The surface of the flagellar secretion chaperone FliS that this binder covers is broad and mostly helical, with stretches of hydrophobic side chains interspersed with charged ones. The target comes from Succinivibrionaceae, and the binder is a three-helix miniprotein of 76 residues.

Target sequence: MYGRNLRAYQKTNLEAELSVADPHRIVQMMFEGLLERLAQIKGAIERKDYAYKADRVTKALGIVNGLQSALDRSQDPELYERMYALYDYLKELINRASMDLTMEPLDEAARLIAPIKQAWDKITPEAKAEAYARQHG

Starting binder sequence: MSEFEREYAKLSGAARRFLDIALGDEPYDDEEFKEATEELAEALKRFVSRNYGNSSYSLSMIKGALENALEEYKSL

All structures and binding effects here are computed predictions, so experiments could tell a different story. Each mutant is built on the best design so far and compared with it, and its substitutions are kept only if it comes out ahead.

The first mutant combines A41I and I62L, and predicted affinity decreases sharply. In the starting binder, Ala41 on helix 2 rests against target Ser69 and Ala70, while Ile62 on helix 3 meets target Trp120 and Ile123. The mutant has no reliable modelled position on FliS. Both substitutions preserve hydrophobicity, which suggests a problem of size or shape.

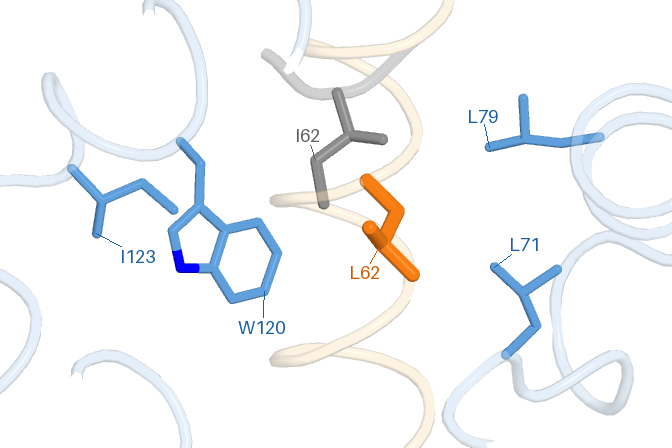
I62L near target Leu71, Leu79, Trp120 and Ile123, with the old side chain in gray, the new one in orange and target residues in blue. Throughout, dashed lines are the polar contacts of just the one model drawn; the discussion ignores those that don't recur across predictions.

With N51H and S56L, predicted affinity increases greatly. The positions lie at the end of helix 2 and the start of helix 3. Neither holds a stable contact with FliS before or after, so the contacts leave the gain unexplained. Both substitutions are carried forward.

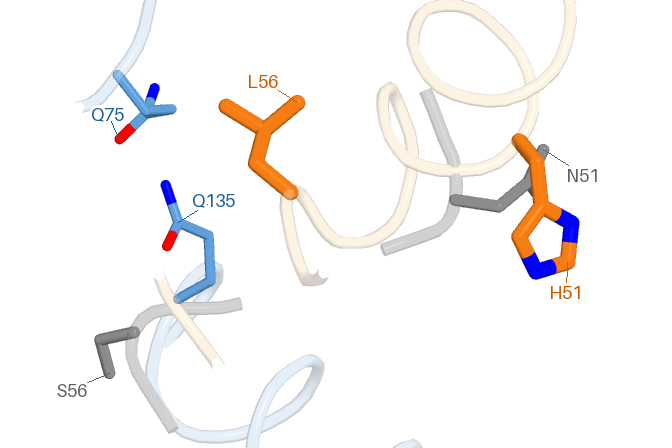
N51H and S56L with target Gln75 and Gln135.

M61Q and K63F, both on helix 3, are predicted to be strongly deleterious together. The binder's Met61 lies against target Ile123, whereas the more polar glutamine finds no lasting partner. Phenylalanine retains Lys63's contact with target Leu79 but cannot replace its salt bridge to target Asp76. Either loss could matter.

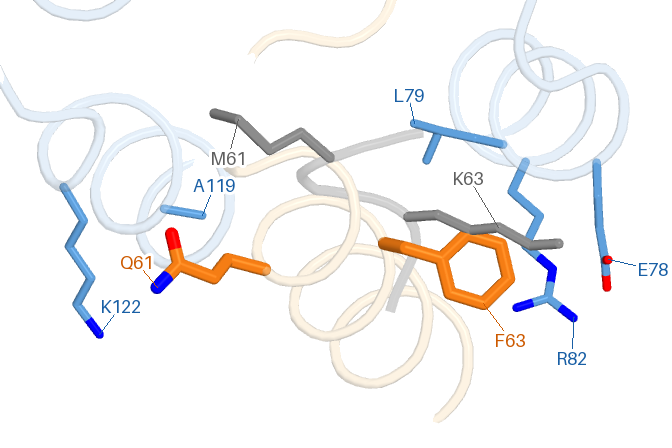
M61Q and K63F near target Leu79, Arg82, Ala119 and Lys122, with the old binder overlaid on the new pose.

Pairing A15Y with D25Q brings a large decrease in predicted affinity. The binder's Ala15, on helix 1, tucks against target Leu18 and Ile26, and its loop residue Asp25 forms a salt bridge with target Arg56. The mutant cannot be placed with confidence. A ring may be too large for the alanine's space, and glutamine lacks the charge that complements arginine.

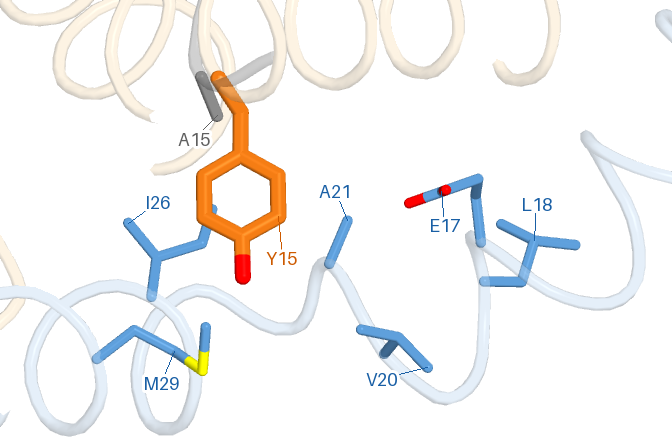
A15Y among target Leu18, Val20, Ile26 and Met29.

Predicted affinity decreases steeply for R16W with F33Q. On helix 1, Arg16 has a salt bridge to target Glu15 and touches target Leu18, though it sits near the like charge of target Lys11; tryptophan meets target Val20 instead. On helix 2, Phe33 covers target Thr58, Lys59 and Gly62, while glutamine only grazes that patch. Glycine leaves a shallow surface that probably suits a flat ring.

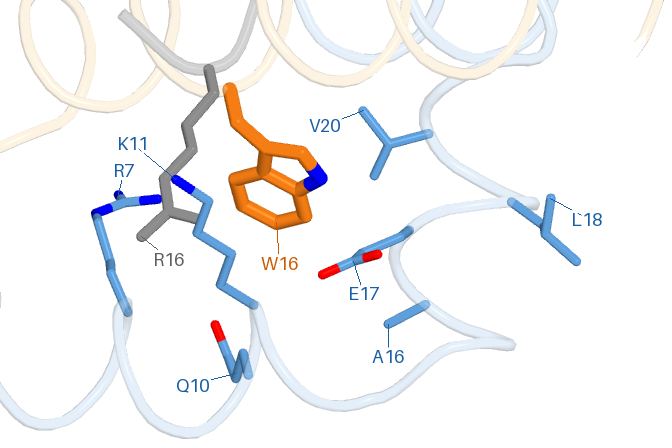
R16W with target Lys11, Glu17, Leu18 and Val20.

The mutant carrying N54K and Y57E is predicted to be deleterious. The binder's loop residue Asn54 has no stable partner, and lysine only brushes target Glu130 and Arg134. On helix 3, glutamate gives up Tyr57's packing against target Ile123, plausibly because a carboxylate is a poor neighbour for a hydrocarbon.

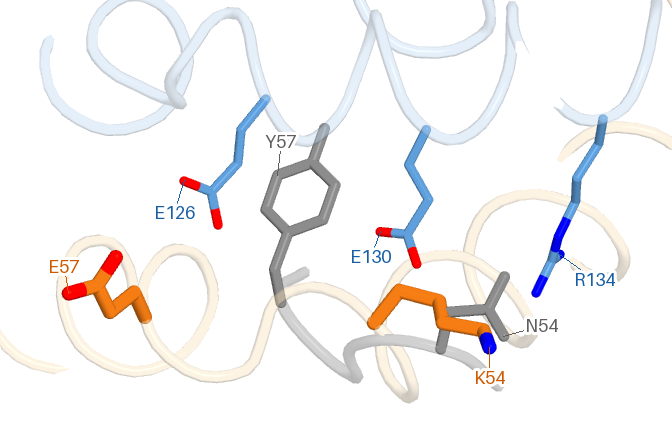
N54K and Y57E near target Glu126, Glu130 and Arg134, with the old binder superimposed on the new pose.

When L19H joins K45M, predicted affinity decreases greatly. Leu19 on helix 1 contacts target Leu18 and Met29, and Lys45 on helix 2 leans on target Ala70. No dependable arrangement emerges for the mutant. Polar histidine may be ill suited to leucine's greasy site, though its effect cannot be separated from the methionine's.

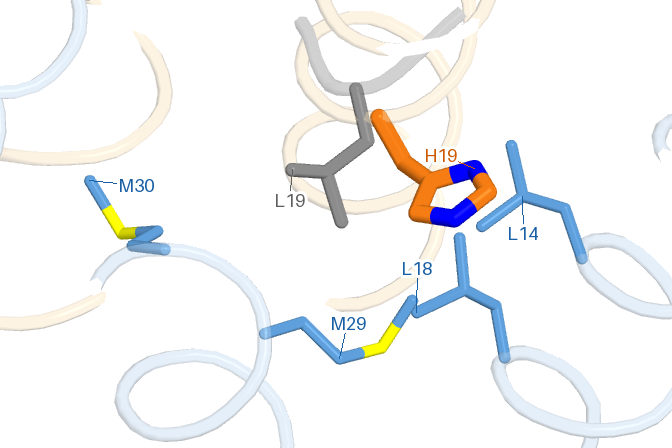
L19H beside target Leu14, Leu18, Met29 and Met30, with the mutant overlaid on the earlier design's pose.

A22N plus A69V is predicted to be highly deleterious. At the end of helix 1, Ala22 touches target Ile63 and hydrogen bonds through its backbone to target Arg37. Asparagine makes bonds of its own to target Arg37 and Lys59, but the binder's Leu23 and Gly24 lose backbone bonds to target Arg37 and Arg56, suggesting a disturbed turn. On helix 3, Val69 packs against target Leu112 and Pro115, where alanine hardly reaches the surface. New contacts alone need not improve a design.

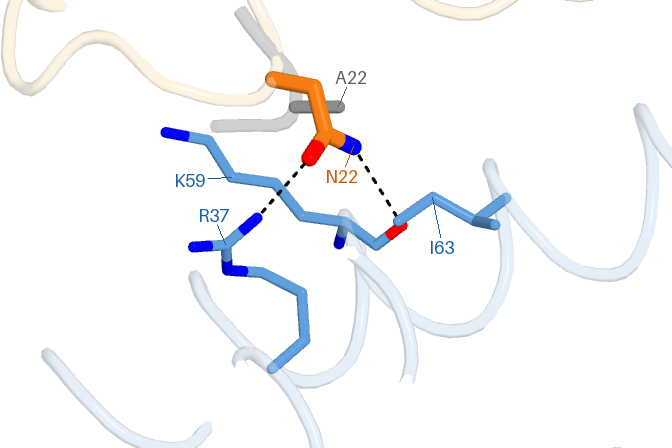
A22N with target Arg37, Lys59 and Ile63.

A large decrease in predicted affinity follows E67K and L70F on helix 3. Both original side chains face target Arg82, Glu67 only loosely. Lysine loses that contact and phenylalanine keeps just a trace of leucine's packing. Repulsion between positive charges and a poorly fitting ring are both possible causes.

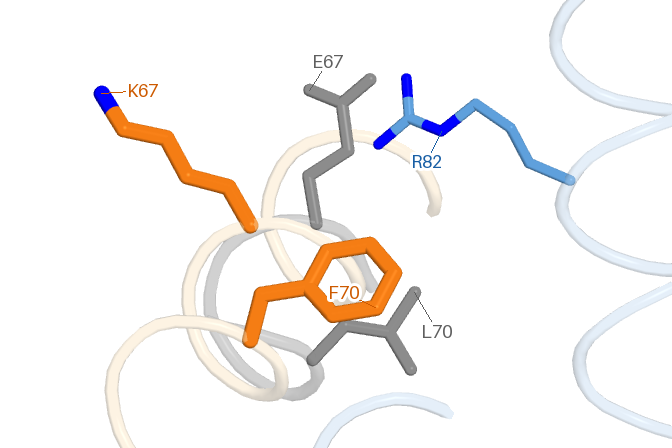
E67K and L70F beside target Arg82, with the old binder overlaid on the new pose.

F4Y together with E26D is predicted to be beneficial. On helix 1, Phe4 has no consistent contact, but tyrosine packs against target Tyr132. In the first loop, Glu26 pairs with target Arg7, and the shorter aspartate pairs with both Arg7 and Lys11 of FliS. The binder's His51 also gains contact with target Tyr132. Aromatic packing and charge pairing may both contribute, and this becomes the best design so far.

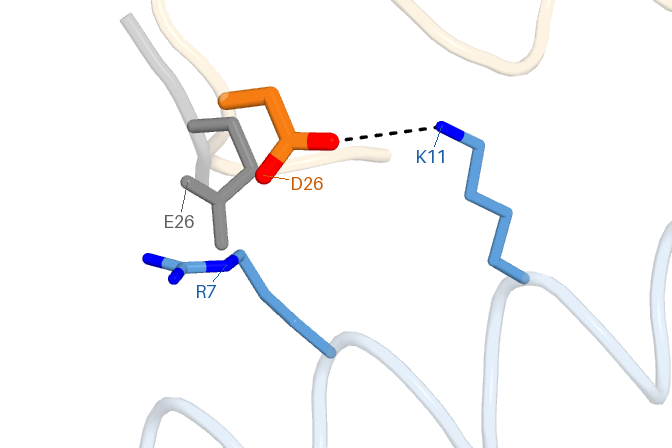
E26D with target Arg7 and Lys11.

For A15L with L76K, predicted affinity decreases sharply. The binder's terminal Leu76 has no steady partner, whereas its Ala15 still nestles against target Leu18 and Ile26. The mutant's placement is uncertain, as with A15Y. The two results suggest that position 15 lacks room even for a hydrophobic enlargement, although neither isolates it.

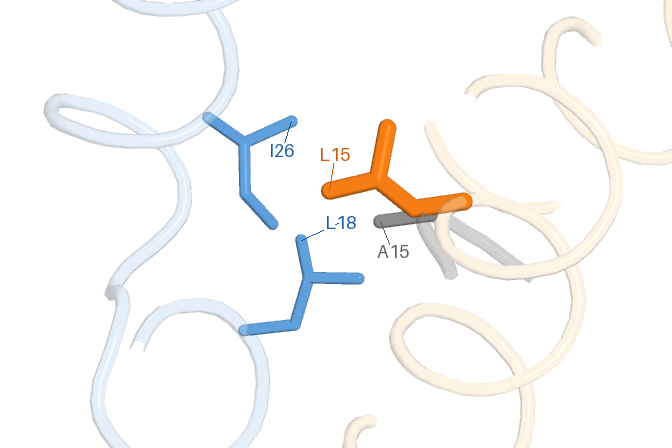
A15L beside target Leu18 and Ile26.

The combination of R16V and A22L on helix 1 is predicted to be strongly deleterious. Beforehand, Arg16 lies along target Glu15 and Leu18, and Ala22 sits by target Arg37 and Ile63. Afterwards there is no trustworthy model of the complex. Leucine may crowd the turn, as asparagine seems to, and valine lacks arginine's reach and charge.

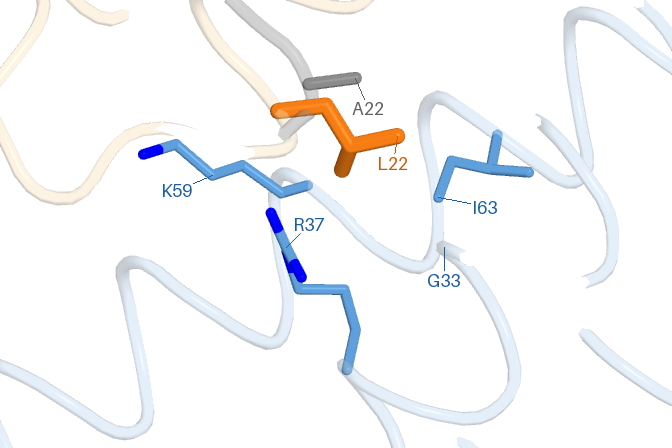
A22L among target Gly33, Arg37, Lys59 and Ile63.

With I21L and Y73W, predicted affinity decreases substantially. On helix 1, Leu21 forms a backbone hydrogen bond to target Lys59, which isoleucine only skims. On helix 3, Tyr73 contacts target Glu108 and Leu112, while tryptophan spreads over target Ala85, Leu86, Tyr89 and Leu112. Losses elsewhere may outweigh these gains, including the bond from binder Gly24 to target Arg56 and the salt bridge from binder Asp26 to target Arg7.

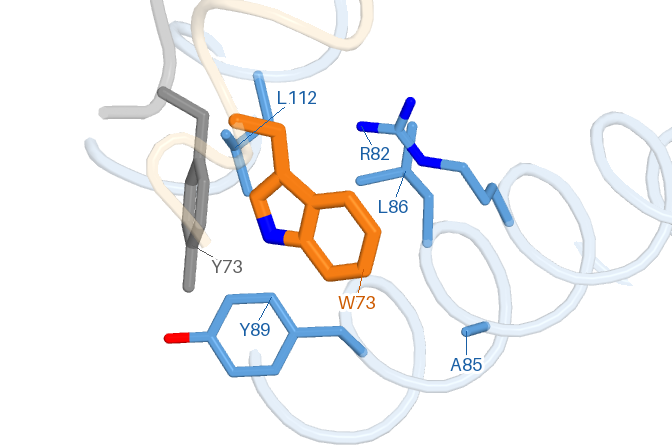
Y73W near target Ala85, Leu86, Tyr89 and Leu112, with the old binder superimposed on the new pose.

L11I paired with L76H is predicted to be very deleterious. Leu11 on helix 1 spans target Pro23 and Ile26, but isoleucine reaches only the proline. Binder residues Ser12, Ala15 and Leu19 also lose contacts, so branching closer to the backbone may change how the helix sits. At the binder's tail, His76 adds only glancing contact with target Glu108 and Arg111.

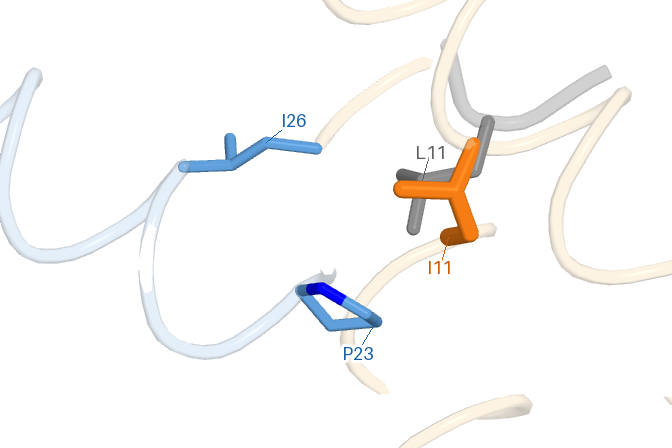
L11I with target Pro23 and Ile26.

Introducing A65M and A69K on helix 3 greatly decreases predicted affinity. The alanines touch target Ile116 and Leu112, respectively, and their replacements meet target Ala119 and Pro115. Farther away, the binder's Tyr4 and His51 lose their hold on target Tyr132. The longer side chains may shift the binder enough to disturb distant contacts.

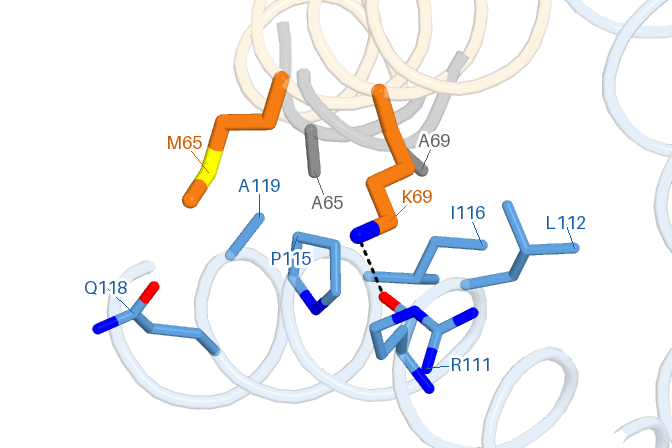
A65M and A69K near target Leu112, Pro115, Ile116 and Ala119.

Predicted affinity decreases with S49T and R50Y on helix 2. Ser49's backbone hydrogen bond to target Gln135 gives way to a faint threonine contact with target Asp72. Arg50 brushes target Gln135 and His136, while tyrosine settles on nothing. The binder's Tyr4, Asp26 and Lys45 also lose contacts, so the cost may be spread across the interface.

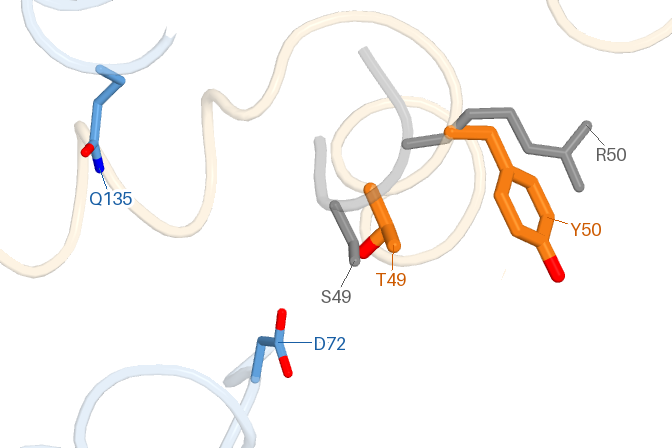
S49T and R50Y with target Asp72 and Gln135.

The F18L and G53E mutant is predicted to be severely deleterious. Phe18 on helix 1 covers target Met30, Gly62 and Ile63, while Gly53 in the second loop scarcely meets target Gln135. How the mutant would sit is unclear. Leucine may underfill the ring's site, or the loop may need glycine's flexibility.

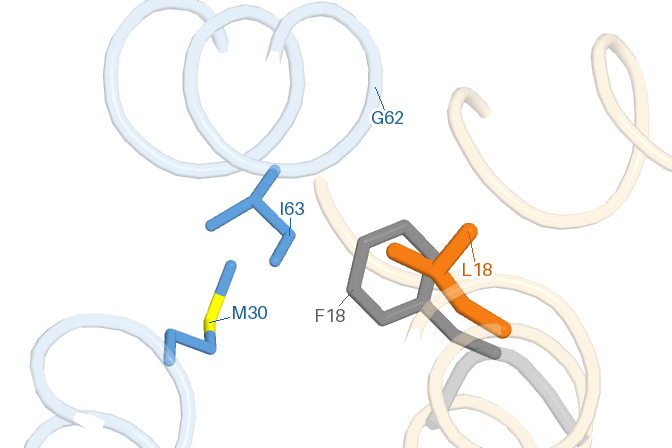
F18L beside target Met30, Gly62 and Ile63.

Combining Y8K with S49R increases predicted affinity. On helix 1, Tyr8 packs against target Val20 and Ala21 and hydrogen bonds to their backbones; lysine keeps only the bond to Ala21. At binder position 49, arginine trades serine's backbone bond to target Gln135 for a salt bridge with target Asp72. It offers reach and charge that threonine lacks, which may help, though the gain belongs to the pair. Both are kept.

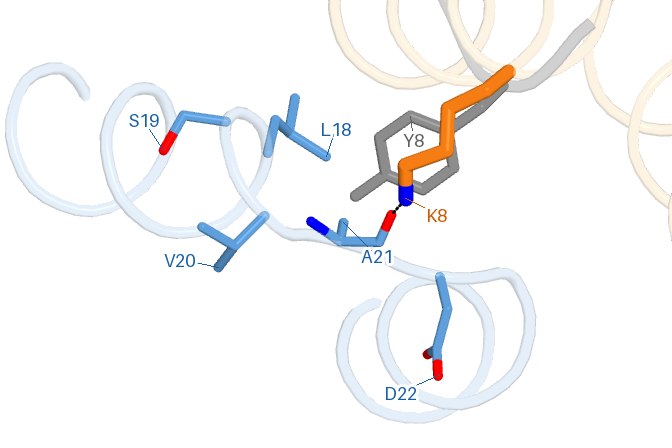
Y8K with target Leu18, Ser19, Val20, Ala21 and Asp22.

This mutant is the best design overall, carrying F4Y, Y8K, E26D, S49R, N51H and S56L. Its predicted affinity is far higher than the starting binder's, and its interface is modelled with confidence.

Final binder sequence: MSEYEREKAKLSGAARRFLDIALGDDPYDDEEFKEATEELAEALKRFVRRHYGNSLYSLSMIKGALENALEEYKSL

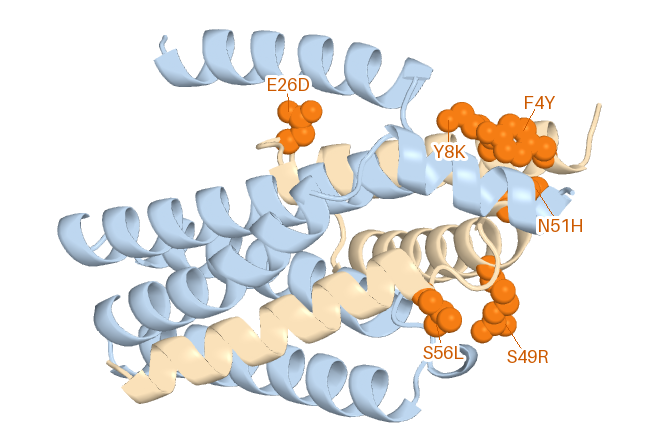
The whole final complex, with FliS in pale blue, the binder in pale orange and side chains that differ from the start as orange spheres.

Because substitutions come in pairs, the preferences of single positions are inferences. The predictions favor a closely fitted hydrophobic face on helix 1: Leu11 against target Pro23 and Ile26, Phe18 over target Met30, Gly62 and Ile63, Leu19 by target Met29, and small alanines at 15 and 22. They also favor an aromatic ring at binder position 33 and, on helix 3, hydrophobic Met61 and Ile62 near target Ala119 and Trp120, with alanines at 65 and 69.

Around that packing, the predictions favor complementary charges: binder Asp25 with target Arg56, binder Asp26 with target Arg7 and Lys11, binder Arg49 with target Asp72, and binder Glu67 with target Arg82. Tyrosine at binder position 4 and histidine at 51 add ring contacts with target Tyr132. The changes to avoid are enlarging the closely packed alanines, putting polar groups into hydrophobic sites, assuming that leucine and isoleucine are interchangeable, and adding local contacts at the expense of the backbone hydrogen bonds from binder residues 22 to 24.